Reading a nanobody against a leader peptide precursor, one edit at a time

The surface that matters here is a patch of exposed helix beside a short loop, where charged side chains sit close to greasy ones. It belongs to the target, a Nif11-like leader peptide family RiPP precursor from Cyanobium, and the binder covering it is a nanobody, a single antibody domain. No binding has been measured for anything below: the structures and the outcomes are all computed.

Target sequence: MNLDKSWVRLPSSPSGNRPSEFFIAFIKLIEKDEELQSKIKVAEDHEQIIDIAESAGFTFSCLELRTYSSDLSAHYFPWATKGNEFRRNFFKRKE
Starting nanobody sequence: EVQLVESGGGVVQPGGSLRLSCVASRITEPIEIVAWYRQTPGNQRDWLATILLSGSASYADSVKGRFTVSRDNAKNTVYLQMNSLRPEDTALYYCRDVEGDYWGQGTLVTVSS

Modelled complex:
């Protein structure tokens, strides 16, 4: 059995934490767009992903991306096959 | 296949306003994600605004506060209200069905005194 790579759809939570409509819409678009997958896969940091998303018509914050990055396990996310050190560095704030 | 037609472009003085329309046809359901872009000669298309079927909207920093996107799903139409127009807003404006990757032909906006 291979690991499940599906994005989990989250209903509204009593805690009030959920992805924005634009974040969800972007993730759904990536699932079926091989060109976007290729761009995401080679991104060097979170800023490049935010820029790719904006060019495609979607906005969301670094905080939102970081918050849900652990749920984004598809092969085309740069951190999906890497350890926690890589992921932490990928989302490291830059001056 | 989806067909998009932009309209409402024209010549306006700085500080003026224009309302663009994007009418969708050859569809059985409203388009889920519609975005507006603009393009100047020799440059890539710049994203401006996106509106979801729910009516939720998002904007590029360059137009936030001046442009408003809205939709009338009964008419299969998406609008871009442009206020406080500047000469640098002069461009060819496109609407796009983001998921289908269909584009309209564009409508020209010229901001000049």
């Amino acid at each position: 059995m291979n690991l499940d790579k599906s994005w989990v759809r989250l209903p509204s939570s009593p805690s009030g934490n959920r992805p924005s409509e634009f974040f969800i819409a972007f993730i759904k678009l990536i699932e079926k767009d091989e060109e976007l997958q290729s761009k995401i896969k080679v991104a060097e940091d979170h800023e490049q992903i935010i820029d790719i998303a904006e060019s495609a018509g979607f906005t969301f914050s670094c905080l939102e991306l970081r918050t849900y990055s652990s749920d984004l396990s598809a092969h085309y996310f740069p951190w999906a096959t890497k350890g926690n050190e890589f992921r932490r560095n990928f989302f490291k704030r830059k001056e | 296949e989806v067909q998009l037609v932009e309209s409402g472009g024209g010549v306006v003085q700085p500080g003026g306003s224009l309302r663009l329309s994007c009418v969708a046809s050859r569809i059985t359901e409203p388009i889920e994600i519609v975005a507006w872009y603009r393009q100047t000669p020799g440059n890539q298309r710049d994203w401006l605004a996106t509106i979801l079927l729910s009516g939720s909207a998002s904007y590029a920093d360059s137009v936030k506060g001046r442009f408003t996107v809205s939709r009338d799903n009964a008419k299969n139409t998406v609008y871009l209200q442009m206020n406080s127009l500047r000469p640098e807003d002069t461009a060819l404006y496109y609407c796009r069905d983001v998921e289908g990757d269909y584009w309209g032909q564009g409508t020209l906006v010229t901001v000049s005194s």

Residues are numbered sequentially along each chain, not by an antibody scheme. In the starting model, the binder's second loop, CDR2, does much of the work. Its Leu52 lies against target Glu21 and Phe22, Ser54 and Ser56 hydrogen-bond to Glu21, and Thr50, Ser56 and Ser58 touch Phe22. Thr50 also hydrogen-bonds to the backbone of Gly57, and Ser58 to Thr59. From CDR1 and CDR3, Ile33 and Val98 press on target Phe58, while Glu99 forms a salt bridge with Lys32. Framework residues Tyr37 and Trp47 reach the loop at Ser55, Gly57 and Thr59. Each design below is compared with the running best, which at first is this starting nanobody.

The first design carries L52V/S54T, both in CDR2. Leu52 rests on target Glu21 and Phe22, and Ser54 hydrogen-bonds to Glu21. L52V/S54T is worth a look, because it is predicted to impair binding to the target. The new side chains have no reliable modelled position. Val is smaller than Leu, which may leave Phe22 less well covered, but the two edits can't be separated. The running best stays as it was.

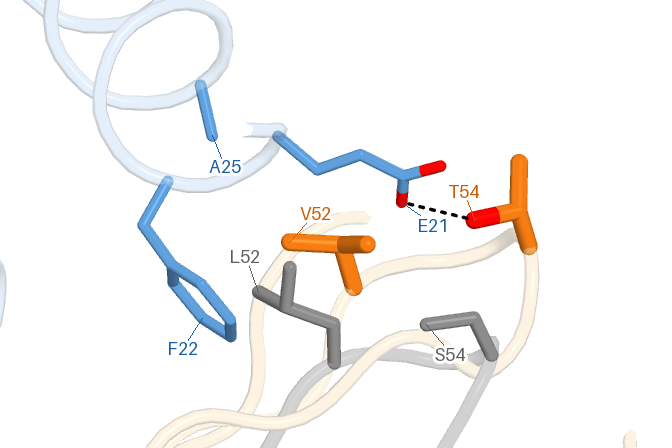
L52V/S54T near target Glu21, Phe22 and Ala25, with the old side chains in gray, the new ones in orange and the target's residues in blue. Only one of the repeated predictions is pictured each time, with dashes for its possible hydrogen bonds; the text goes by what most predictions agree on, which may be fewer bonds.

The next design changes only Thr50, which touches Phe22 and hydrogen-bonds to the backbone of Gly57. The likely effect of T50L is that predicted binding gets weaker. Leu50 can't be placed with confidence. Its side chain has no hydrogen-bonding group, so the link to Gly57 can't be kept, a plausible reason for the loss. Thr50 remains.

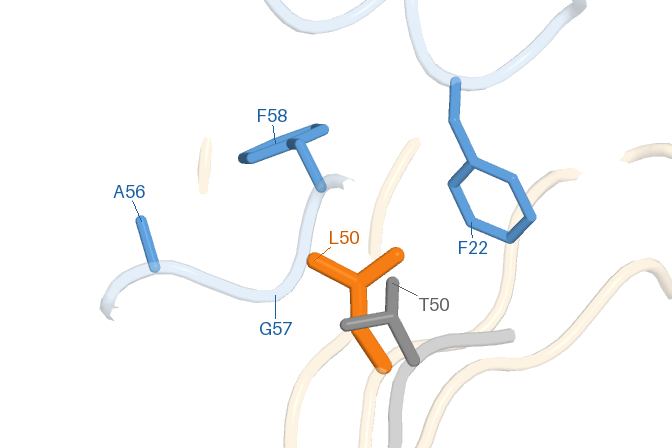
T50L near target Phe22, Ala56, Gly57 and Phe58.

Consider L52S, a single edit at the Leu that lies against Glu21 and Phe22. Relative to the running best, the predicted affinity of this binder for the target is lowered. The model gives no trustworthy placement for Ser52. Ser is small and polar, so it probably offers Phe22 much less greasy surface. Leu52 is kept.

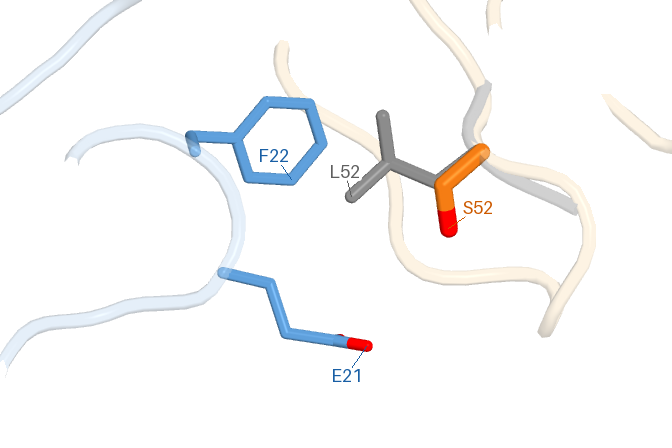
L52S, laid onto the earlier design's pose, near target Glu21 and Phe22.

The next design pairs L52F with S56T. Leu52 has the contacts just described, and Ser56 both hydrogen-bonds to Glu21 and touches Phe22. For L52F/S56T, predicted binding to the target is lower. Neither new residue settles into a dependable pose. Phe is greasy but bulkier than Leu, and may not fit the same space, though S56T could share the blame. Neither edit is carried forward.

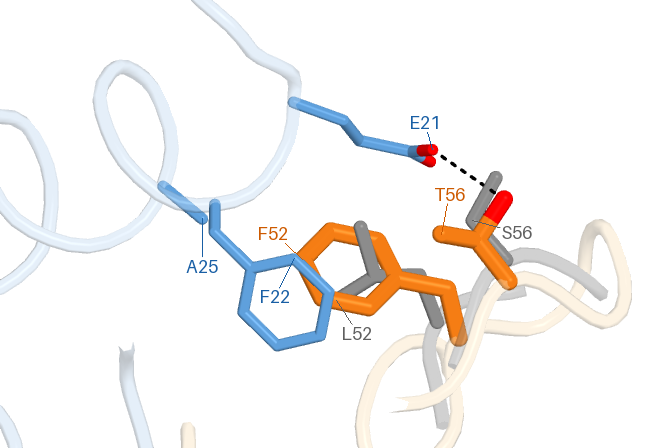
L52F/S56T near target Glu21, Phe22 and Ala25.

Next comes L52D together with A57Y. Ala57, also in CDR2, makes only slight contact with Phe22. L52D/A57Y, predicted call: worse. The modelled positions of Asp52 and Tyr57 are too uncertain to read. Asp52 would put a negative charge where Leu met Phe22 and the acidic Glu21, a poor match on both counts, but Tyr57 came along and its share is unknown. The running best is unchanged.

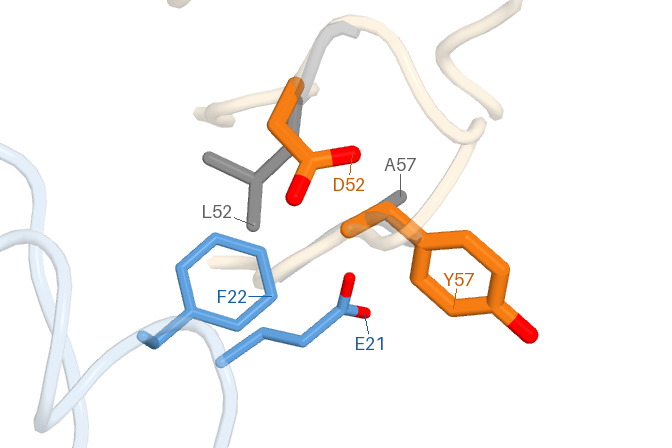
L52D/A57Y, laid onto the earlier design's pose, near target Glu21 and Phe22.

Three neighbours in CDR2 change at once in S56L/A57Y/S58V. Ser56 bonds to Glu21 and touches Phe22, Ala57 grazes Phe22, and Ser58 touches Phe22 and hydrogen-bonds to Thr59. This trio is worth a look, because it is predicted to impair binding to the target. No new contact can be assigned with confidence. Leu and Val side chains can't hydrogen-bond, so the links to Glu21 and Thr59 would go, which may explain part of the result. All three original residues stay.

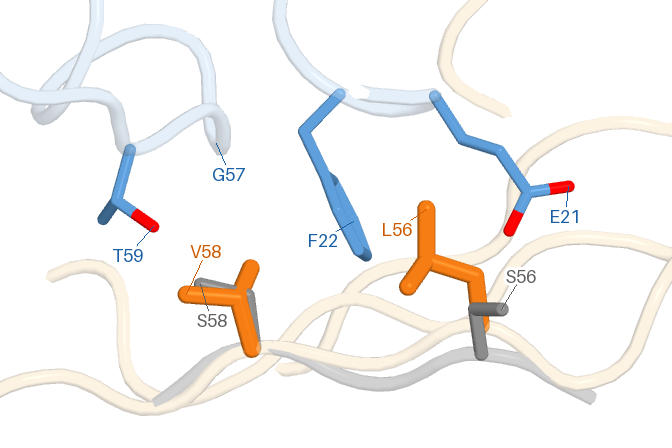
S56L and S58V from the S56L/A57Y/S58V design, laid onto the earlier design's pose, near target Glu21, Phe22, Gly57 and Thr59.

Position 57 now changes alone, from an Ala that only grazes Phe22. The likely effect of A57T is that predicted binding gets stronger. Thr57 touches Phe22 as lightly as Ala did. Elsewhere, Glu99 now also lies against Lys32, while Ser56 loses its contact with Phe22. These small shifts don't clearly explain the gain. A57T is carried forward into the running best.

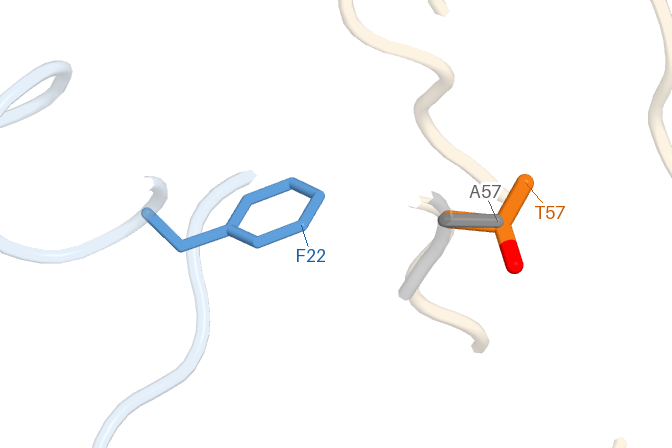
A57T near target Phe22.

Consider V98I, in CDR3, where Val98 presses on Phe58. Relative to the running best, the predicted affinity of this binder for the target is lowered by a large margin. Ile98 has no firm modelled position. Ile is just slightly larger than Val and equally greasy, so limited room is a reasonable guess. Val98 is retained.

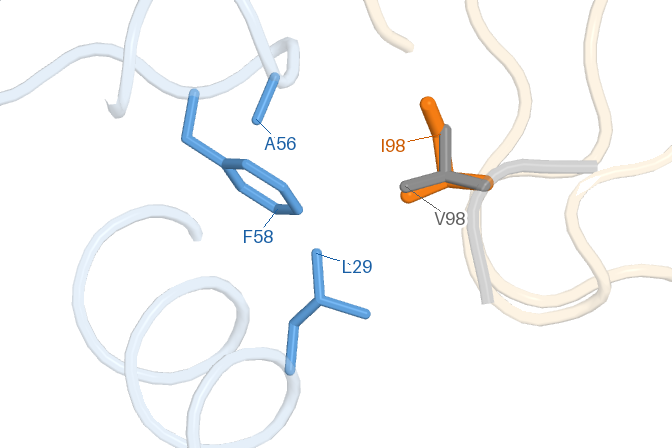
V98I near target Leu29, Ala56 and Phe58.

The next design joins I33V in CDR1 to S58Q in CDR2. Ile33 lies against Phe58, and Ser58 touches Phe22 and hydrogen-bonds to Thr59. For I33V/S58Q, predicted binding to the target is higher. Val33 still meets Phe58. Gln58 touches both Phe22 and Thr59 and hydrogen-bonds to Thr59's side chain and backbone, while Ser56 regains Phe22. The longer, polar Gln probably helps, but the pair was tested together. Both edits join the running best.

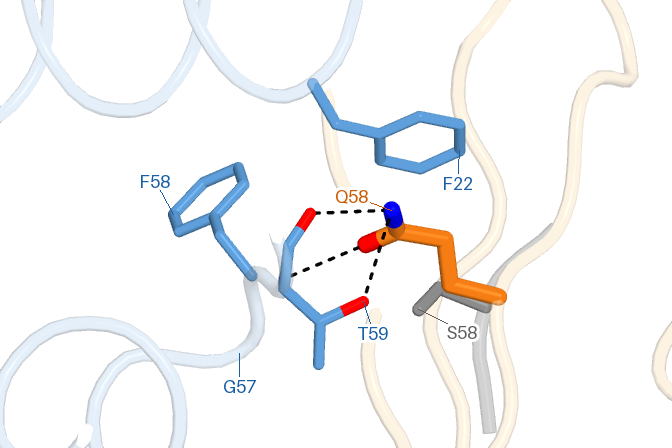
S58Q from the I33V/S58Q design, near target Phe22, Gly57, Phe58 and Thr59.

L52K is now combined with R96Y. Leu52 still covers Glu21 and Phe22, while Arg96, in CDR3, has only slight contact with Ser55 and Ala56. L52K/R96Y, predicted call: much worse. Neither replacement has a clear pose. Lys could in principle attract Glu21, but it gives up Leu's compact greasy surface next to Phe22. The split between the two edits is unknown, and both are dropped.

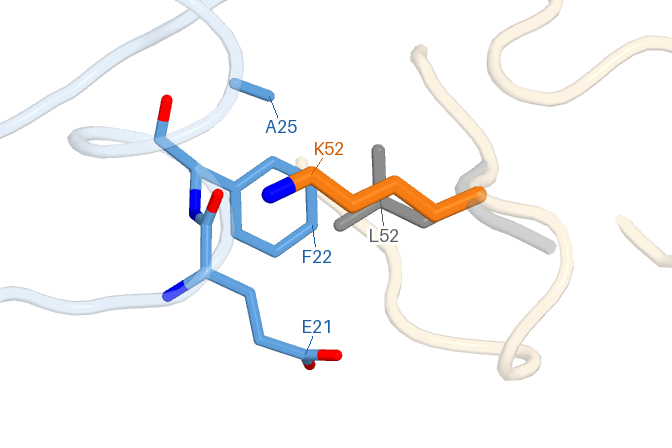
L52K from the L52K/R96Y design, laid onto the earlier design's pose, near target Glu21, Phe22 and Ala25.

The next design has three edits, L52I/R96G/V98P. They replace the Leu on Glu21 and Phe22, the Arg lightly touching Ser55 and Ala56, and the Val on Phe58. This combination is worth a look, because it is predicted to impair binding to the target severely. The contacts of all three new residues are unresolved. Pro is rigid and may disturb the CDR3 loop, but nothing here isolates it. The running best holds.

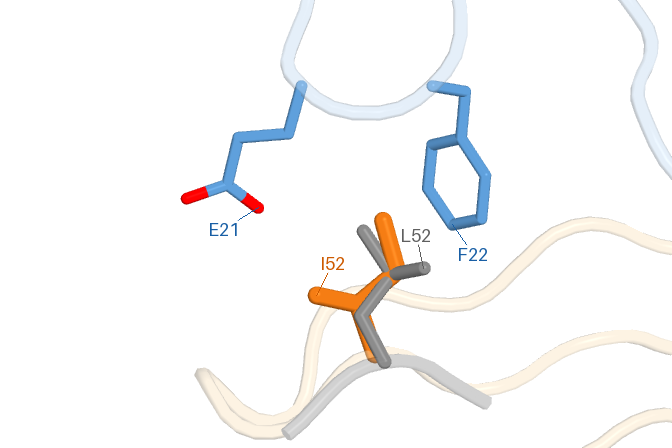
L52I from the L52I/R96G/V98P design, near target Glu21 and Phe22.

E29V/V34M/E99Y comes next. Glu29 and Val34, both in CDR1, have no steady contact with the target, while Glu99 forms the salt bridge with Lys32. The likely effect of E29V/V34M/E99Y is that predicted binding gets stronger. Val29 and Met34 still touch nothing steadily. Tyr99 gives up the salt bridge but lies across Ala25, Lys28 and Leu29 and hydrogen-bonds to Ala25's backbone. The binder's Glu32 also gains a salt bridge with Lys28. Tyr's large aromatic side chain suits this mixed surface, though the gain belongs to the set. All three edits are carried forward.

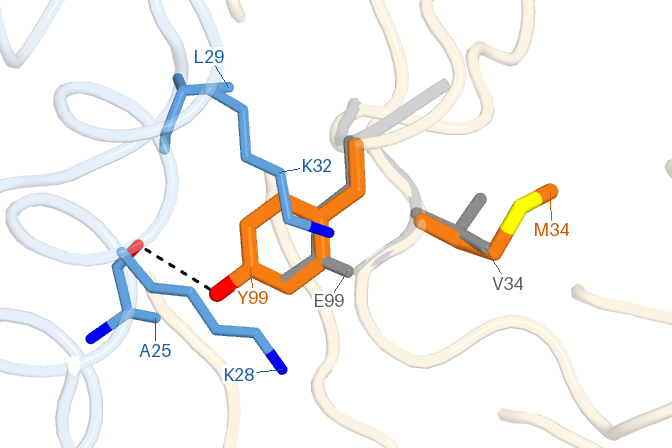
V34M and E99Y from the E29V/V34M/E99Y design, near target Ala25, Lys28, Leu29 and Lys32.

Consider E32K/S56G/Y99N. Glu32 is bridged to Lys28, Ser56 serves Glu21 and Phe22, and Tyr99 covers Ala25, Lys28 and Leu29. Relative to the running best, the predicted affinity of this binder for the target is lowered. Lys32 of the binder finds no steady partner, Gly56 only skims Glu21 and Phe22, and Asn99 has faint contact with Leu29 and Lys32. Val98 also loses its contact with Leu29. Placing a positive charge near target Lys28 is a likely handicap, but three edits share the result. None is kept.

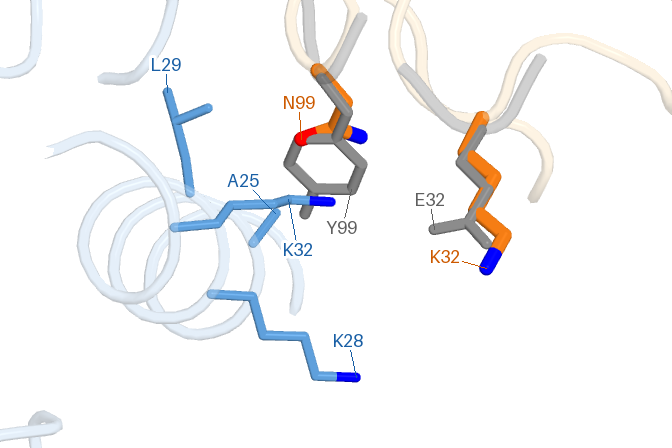
E32K and Y99N from the E32K/S56G/Y99N design, near target Ala25, Lys28, Leu29 and Lys32.

The following design is T50Q/V98L. Thr50 hydrogen-bonds to the backbone of Gly57, and Val98 now rests on both Leu29 and Phe58. For T50Q/V98L, predicted binding to the target is far lower. The model can't settle either side chain. Both replacements are larger than the originals, so crowding is possible. Thr50 and Val98 stay.

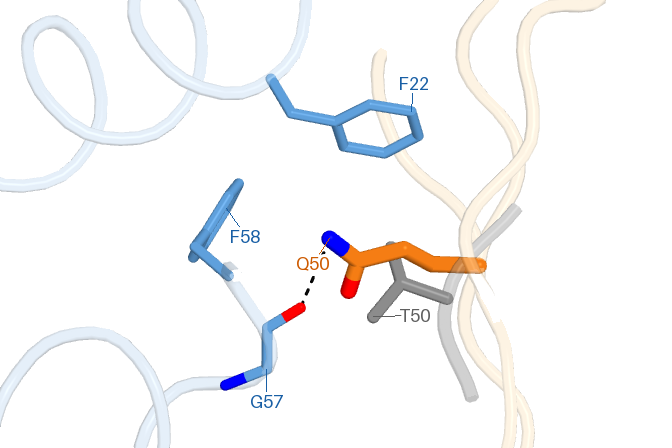
T50Q from the T50Q/V98L design, near target Phe22, Gly57 and Phe58.

T50E/S56Y/R96L alters three places: Thr50 at Gly57, Ser56 at Glu21 and Phe22, and Arg96, which skims Ala56. T50E/S56Y/R96L, predicted call: much worse. None of the three has a dependable pose. Glu50 brings a negative charge to a spot that held a small neutral residue, a possible cost, but the edits can't be ranked. The running best is untouched.

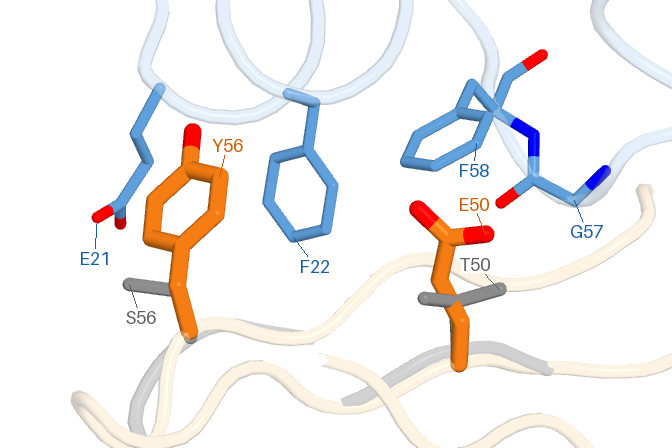
T50E and S56Y from the T50E/S56Y/R96L design, laid onto the earlier design's pose, near target Glu21, Phe22, Gly57 and Phe58.

Two CDR3 neighbours change in V98M/Y99E. Val98 lies against Leu29 and Phe58, and Tyr99 against Ala25, Lys28 and Leu29. V98M/Y99E is worth a look, because it is predicted to impair binding to the target badly. Neither new contact can be read with confidence. Glu99 could attract a Lys, but it lacks Tyr's aromatic ring, which may matter beside Leu29. Met98 may contribute as well. Both edits are discarded.

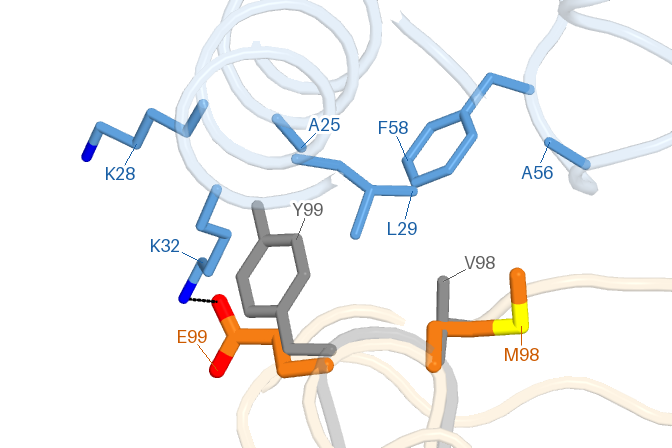
V98M/Y99E near target Ala25, Lys28, Leu29, Lys32, Ala56 and Phe58.

T50N/L52V/R96Q touches the Gly57 hydrogen bond, the Leu on Glu21 and Phe22, and the Arg skimming Ala56. The likely effect of T50N/L52V/R96Q is that predicted binding gets much weaker. The replacements have no settled positions. Val52 again offers less greasy surface than Leu, one plausible part of a loss that three edits share. The running best stands.

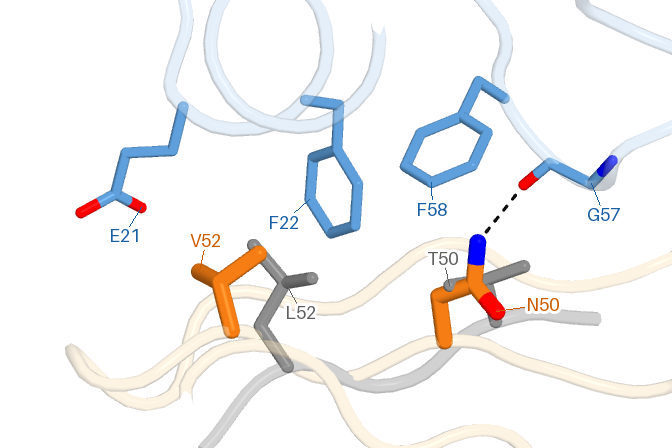
T50N and L52V from the T50N/L52V/R96Q design, near target Glu21, Phe22, Gly57 and Phe58.

Consider Q58V, made alone. Gln58 touches Phe22 and Thr59 and hydrogen-bonds to Thr59's side chain and backbone. Relative to the running best, the predicted affinity of this binder for the target is lowered. Val58 still meets Phe22, and Thr50 regains contact there, but everything Gln58 gave to Thr59 is gone. Val's side chain can't hydrogen-bond, which probably accounts for the loss. Gln58 stays.

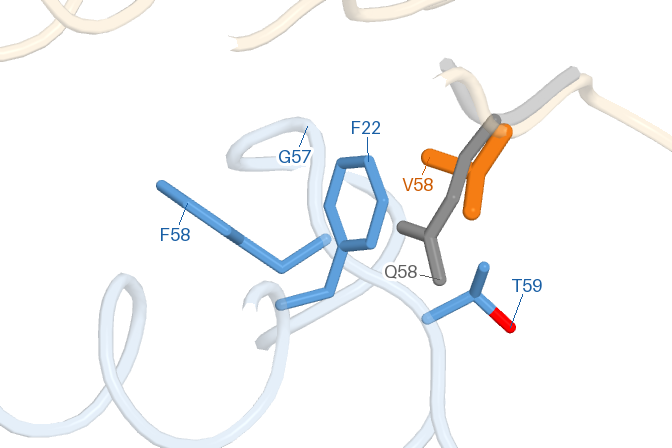
Q58V near target Phe22, Gly57, Phe58 and Thr59.

The overall best is therefore the starting nanobody with E29V, I33V, V34M, A57T, S58Q and E99Y. It is predicted to bind far better than the start, and its modelled interface is confident.

Final nanobody sequence: EVQLVESGGGVVQPGGSLRLSCVASRITVPIEVMAWYRQTPGNQRDWLATILLSGSTQYADSVKGRFTVSRDNAKNTVYLQMNSLRPEDTALYYCRDVYGDYWGQGTLVTVSS

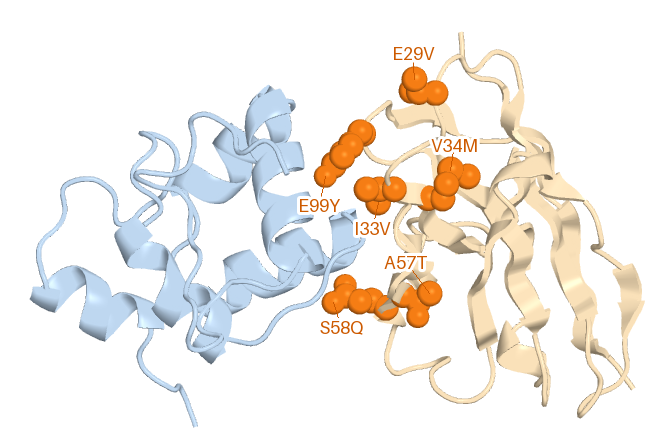
The whole final complex, with the target in pale blue, the binder in pale orange and the side chains that differ from the start as orange spheres.

What does this target want from a binder? The predictions favor a Leu at position 52 against Phe22 and Glu21. Ser alone there is predicted to be worse, and Val, Ile, Phe, Asp and Lys all appear in losing combinations. Position 50 favors a small side chain that can hydrogen-bond to Gly57's backbone. Leu alone loses, and Gln, Glu and Asn fall in company. Position 98 favors Val against Phe58 and Leu29: even Ile alone is predicted to cost a great deal, while Leu, Met and Pro were tried only alongside other edits.

At position 58, a long polar Gln that reaches Thr59 is favored over Val. Position 57 favors Thr over Ala, for reasons the contacts leave open. Position 99 seems to suit Tyr, lying over Ala25, Lys28 and Leu29, and position 56 a small polar Ser facing Glu21, but at both the evidence comes only from combined edits. The same caution applies to an acidic residue at 32, facing Lys28, and to keeping Arg96, whose replacements all came in losing groups.

The predictions advise against trading Leu52 for a small polar residue, enlarging Val98, or giving up the hydrogen bonds to Gly57 and Thr59. Putting a positive charge beside Lys28 also looks unwise, though that edit was never tested alone.